Q: The target is a GCN5-related N-acetyltransferase from Actinomycetes.

Target sequence: MHIGLRRLDEPLLAALCDTAAAGADPLEVMPPVPGPPGWTVRRRAAFVAFHRERSVAAPRPVERTWAVVVDGEVAGAARLEPVDGGEEAGIWLARPWRGRGVGATVLRMLVERADGPVVAETTADNGAAVAVLRGLGAGVTVEGDAVHARWGRAAGRPRSDAGRAVLAAGDRTGGRCSPPGPG

Starting minibinder sequence: MTQKELKAEFKRQMRALMKEFRTLERNGASEDAAEAVWQKMKALKKAAAKHGIILRDFRGTYVLSDPKD

In silico complex, binder last:
């Protein structure tokens, strides 16, 4: 199984909308839009407009958005959006692609592409998302029904040597392979 | 209330409104009821903006790879 990220453009956005309509609920993948249940004409149009406004046709994009492509098929979307202190990651997958490890792989790809610390937010009742976040070694905190994940914060490792492991000791000197600071 | 605490409270309120919206949609509630909740989300964004807080009504939740979903 080959998993890749392709920068969203107009042809990919059209395919992404079809993927969303076939395999996701609107509230999972787009801002809320009132209407009868399902993928109404209003919701399809709003889905396309949302991505155009934020990345695809925007003269000043507010996020970087990719189609998640699995074995040549558009499976979902991934994004990095600048926020205070880093970038926020977001991922969704259409139902046929869930439960196969695709989400964990894509999240790792996003963390690698980020220009600094990565944050993510989900709800406590989204056990799948919480499990993936914890499995990737994020610092996870819970506030009521919100789950916040962080990678690459100052409490983590220095960014100057991605191959040097500093076990358990924080960001000054390592406790596993090198002594932690201030030793 | 600090700016950080105020932002957390606005986010909590937005999550509650999103949950209400999902419940109305799931139950097949009238479009007027869903529109009313949607307008509350817009009003909450305006209220947050008065405090210099950019409040988003969608962040691309993780709809992920685990067997449960």

All structures and binding effects here are computed, not observed.

The first mutant is F58Y, written F58->Y. Binder loop residue F58 rests against target V29, M30, P31 and F50. Is predicted binding up, down or flat?

A: Flat. Y58 keeps those partners except V29, and the pose shifts. The added hydroxyl seems to offer nothing. The start remains the reference, meaning the best design so far, on which each mutant is built.

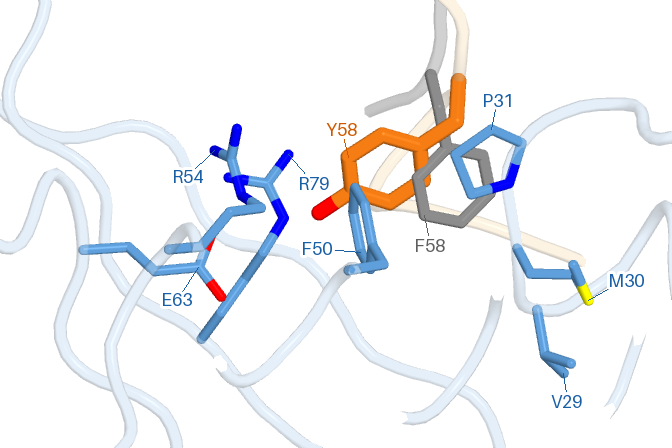
F58->Y near target V29, M30, P31 and F50, with the old side chain gray, the new one orange and target residues blue. These views use one predicted model apiece and draw its polar contacts as dashes; the discussion ignores those that don't recur across predictions.

Q: In A34->Q + Y62->L, binder A34 in helix 2 grazes target P34, while loop residue Y62 lies against target G90, I91, A120, A129 and L133. Tighter, looser or the same?

A: Tighter, by prediction, and this becomes the reference. Q34 presses on target P34 and hydrogen-bonds to the G35 backbone. L62 keeps target I91, A129 and L133, plus a backbone hydrogen bond to N126. The pose shifts, adding contacts from binder E25, T61 and D66 to target P37, I91 and R98, respectively. Glutamine's reach or leucine's fit to a nonpolar patch may help, but their effects cannot be separated.

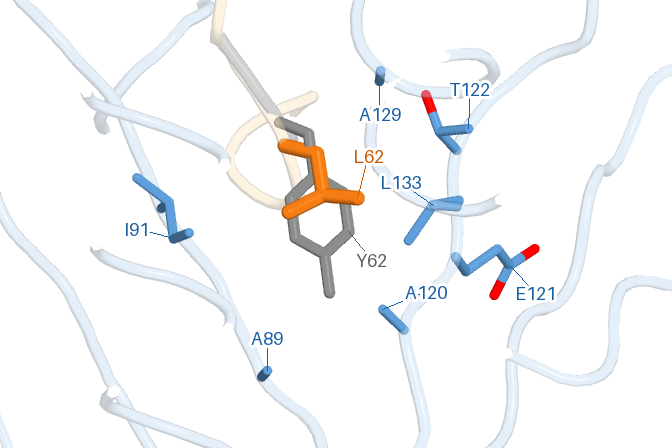
Y62->L among target I91, A120, A129 and L133.

Q: D66->E alters a binder loop residue salt-bridged to target R98. Is it at least as good as the reference?

A: Yes, it is predicted to match, so the reference stands. E66 keeps the bridge and also touches target R95. Either acid apparently reaches far enough.

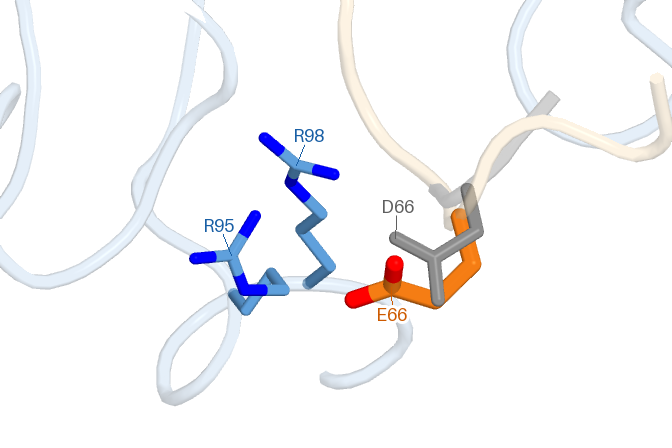
D66->E beside target R95 and R98.

Q: Take E31->K + F58->Y. Binder E31 in helix 2 touches target P34 and G35 and pairs with R42; F58 covers target V29 to P31 and F50. Up, down or flat?

A: Flat in the model. K31 loses the salt bridge and only brushes target P34, while Y58 adds target L27. The bridge may be dispensable, or the effects may cancel.

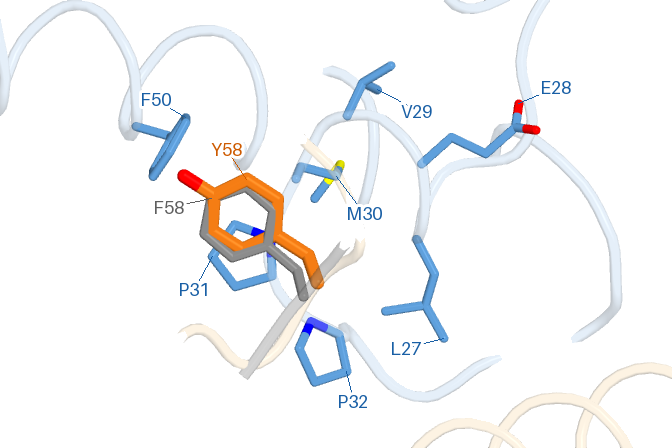
F58->Y with target L27, V29, M30, P31 and F50.

Q: K42->L + F58->Y combines that same loop substitution with one at binder K42, a helix 2 residue without a stable target partner. Your verdict?

A: The same predicted binding. L42 finds no partner either, and Y58 keeps the phenylalanine's contacts. The two rings look interchangeable here.

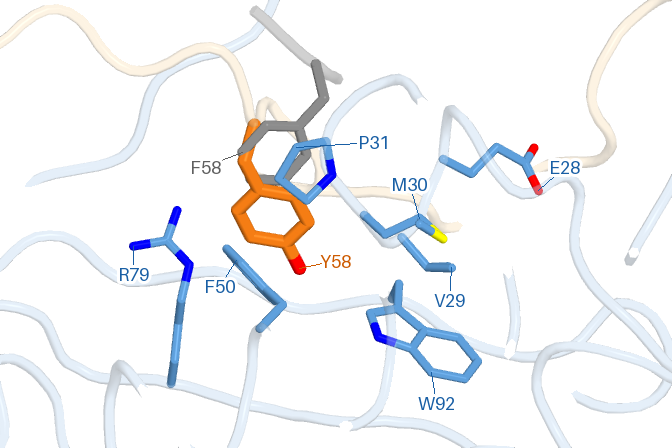
F58->Y against target V29, M30, P31 and F50.

Q: Binder Q3 in helix 1 makes no lasting contact with the target. Does Q3->K meet the reference's standard?

A: Yes, it is computed to equal it. K3 also stays off the target, which probably explains why the charge makes no difference.

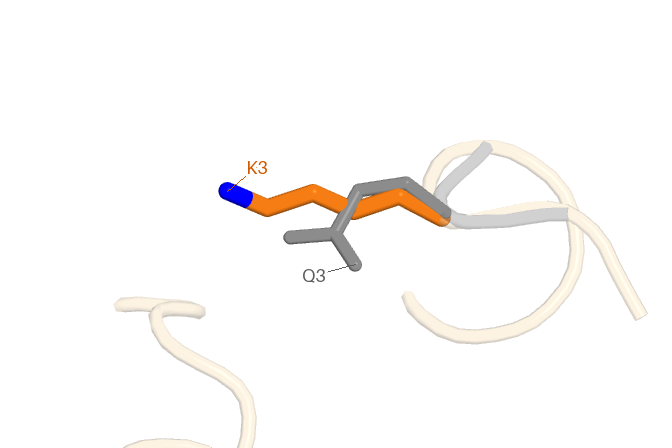
Q3->K, with the old binder overlaid on the new pose and no target residue near enough to draw.

Q: D66->N removes the binder charge that pairs with target R98. Does binding rise, fall or stay flat?

A: It is predicted to stay flat. N66 touches target R95 and R98, hydrogen-bonding to R98 and the R95 backbone. These bonds plausibly stand in for the salt bridge.

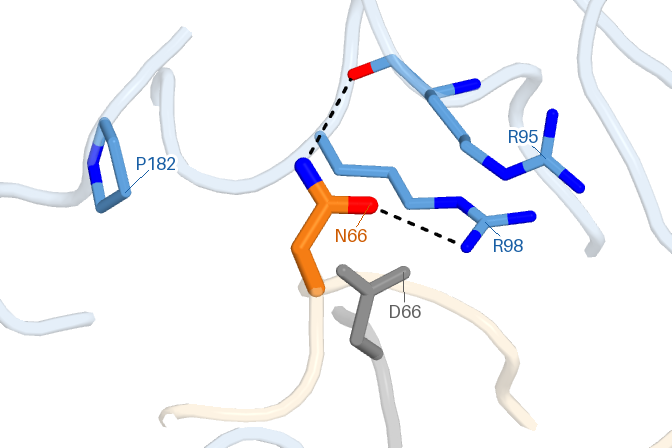
D66->N near target R95 and R98.

Q: Binder Q34 sits on target P34 and bonds to the G35 backbone. Is Q34->R tighter, looser or the same?

A: Looser, by prediction. R34 keeps the hydrogen bond but loses the P34 packing and brings a positive charge near target R43, so repulsion is a likely cause. Binder E25 also leaves target P37, and binder E31 loses its bridge to target R42.

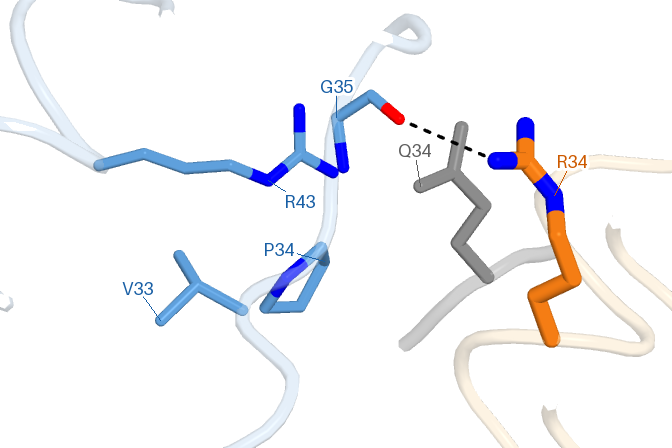
Q34->R beside target P34, G35 and R43.

Q: Consider E31->W + V63->Y. Binder E31 meets target P34, G35 and R42. Binder loop residue V63 touches target E28 and W92 and pairs backbones with I91 and L93. Does this mutant at least equal the reference?

A: No, it is predicted to fall short. W31 lies on target G35 and P36 without the salt bridge. Y63 keeps target I91 and W92 but loses E28 and L93. The pose shifts, and binder E25, R56 and D57 each lose a contact. Added bulk may unseat the binder, though neither substitution can be blamed alone.

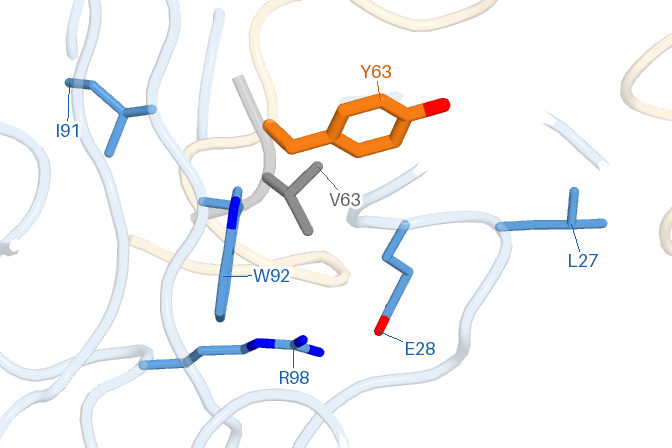
V63->Y near target E28, I91, W92 and R98.

Q: D57->A trims a binder loop residue that leans on target P32. Up, down or flat?

A: Flat, as computed. A57 has no persistent contact, and binder E31 loses its bridge to target R42. Neither interaction appears essential.

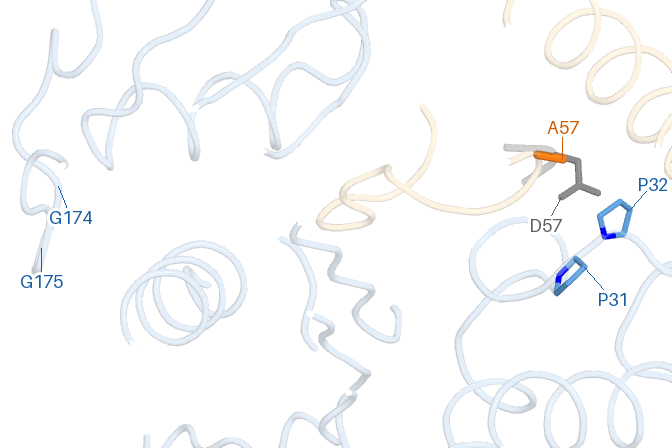
D57->A near target P31 and P32.

Q: Binder I54, in the loop, has no regular target partner. What is the verdict on I54->F?

A: The same expected binding. The ring does not engage the target either, so its extra surface presumably goes unused.

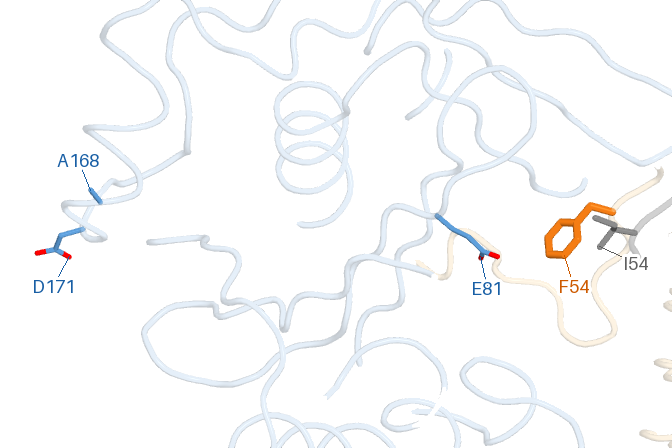
I54->F with target E81, A168 and D171.

Q: E31->R + W38->Y changes binder helix 2, where E31 meets target P34, G35 and R42, and W38 touches target P32. Does it clear the reference's bar?

A: Yes, the prediction is a match. Y38 still touches target P32, so a smaller ring seems sufficient. R31 loses its packing and sits near the like charge of target R42; the contacts do not explain why no cost shows.

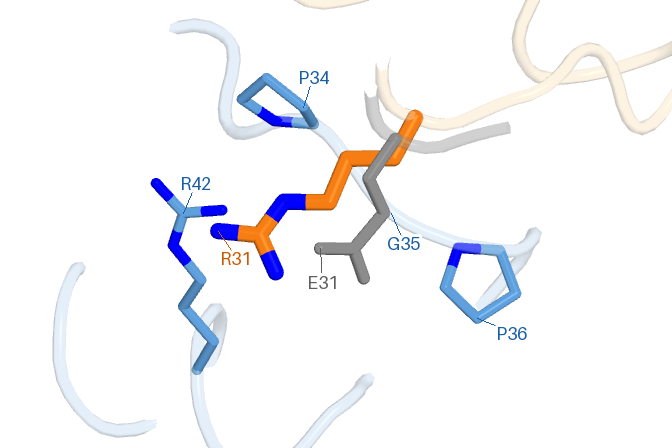
E31->R beside target P34, G35, P36 and R42.

Q: F58->M replaces the binder ring lying on target V29, M30, P31 and F50. Which way does binding go?

A: Up, by prediction, making this the reference. M58 settles on target P32, which binder D57 leaves. Binder R59 now lies against target M30 and F50, despite nearing the positive R54. A flexible nonpolar chain may let the loop arrange itself better than either ring does.

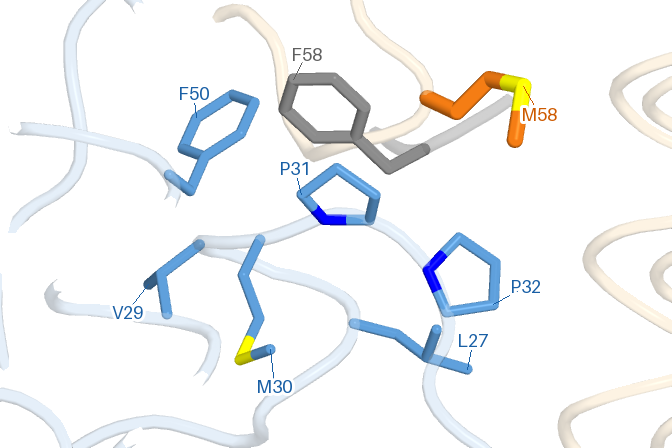
F58->M among target V29, M30, P31, P32 and F50.

Q: In this reference, binder W38 rests on target P34. Is W38->V tighter, looser or the same?

A: Tighter in the model, so it is carried forward. V38 touches both target P32 and P34. The pose shifts: binder D57 gains target P31, binder M18 and M58 leave target P32, and binder R59 leaves target M30. Binder R56 also nears like charges. With such mixed changes the cause is uncertain, but compact valine may fit the prolines better than tryptophan or tyrosine.

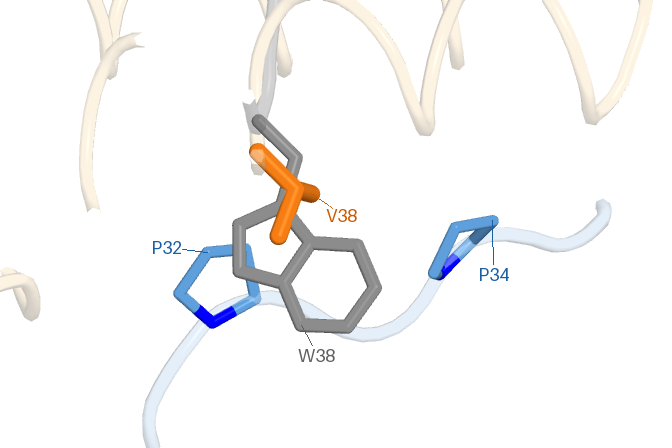
W38->V beside target P32 and P34.

Q: In K11->A + V63->F, binder K11 of helix 1 salt-bridges to target E121, and V63 touches target E28 and W92 while pairing backbones with I91 and L93. Does it hold up against the reference?

A: Yes, it is predicted to match, and the reference stays. A11 loses the bridge. F63 keeps target E28 and W92 but loses the backbone bonds. Binder M18 gains target L27, while binder L64 leaves target L93. The contacts do not explain the tie, but it cautions against blaming the E31->W + V63->Y result simply on a ring at 63.

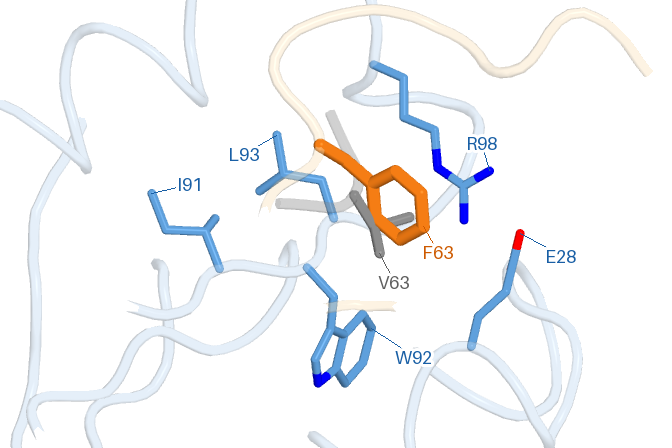
V63->F near target E28, I91, W92 and L93.

Q: Which design ranks best overall?

A: The one carrying A34->Q + W38->V + F58->M + Y62->L. It is predicted to bind far better than the start, with a confidently modelled interface.

Its sequence: MTQKELKAEFKRQMRALMKEFRTLERNGASEDAQEAVVQKMKALKKAAAKHGIILRDMRGTLVLSDPKD

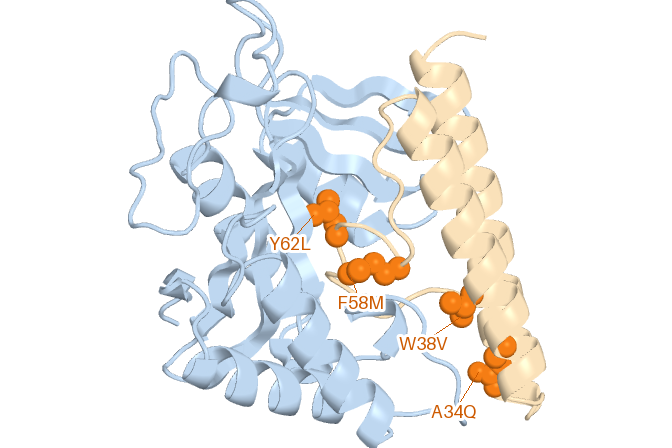
The whole final complex, with the target pale blue, the binder pale orange and side chains differing from the start as orange spheres.

Q: What does this target want from a binder?

A: The predictions favor moderately sized nonpolar side chains along target V29 to P34: valine at binder 38 against the prolines, and methionine at 58, which finally lies on target V29 to P31. Binder F21 and M41 also cover this stretch, though they are untested. Glutamine at 34, bonding to target G35, and leucine at 62, against target I91, A129 and L133, are favored as a pair.

In the best model, binder T61 to L64 form backbone hydrogen bonds with the target, and L64 adds nonpolar packing. Position 66 accepts an acid or amide facing target R98, and the salt bridges from binder 11 and 31 look expendable.

The predictions argue against arginine at binder 34, close to target R43, and against combining tryptophan at 31 with tyrosine at 63. No mutant that introduces an aromatic side chain improves predicted binding.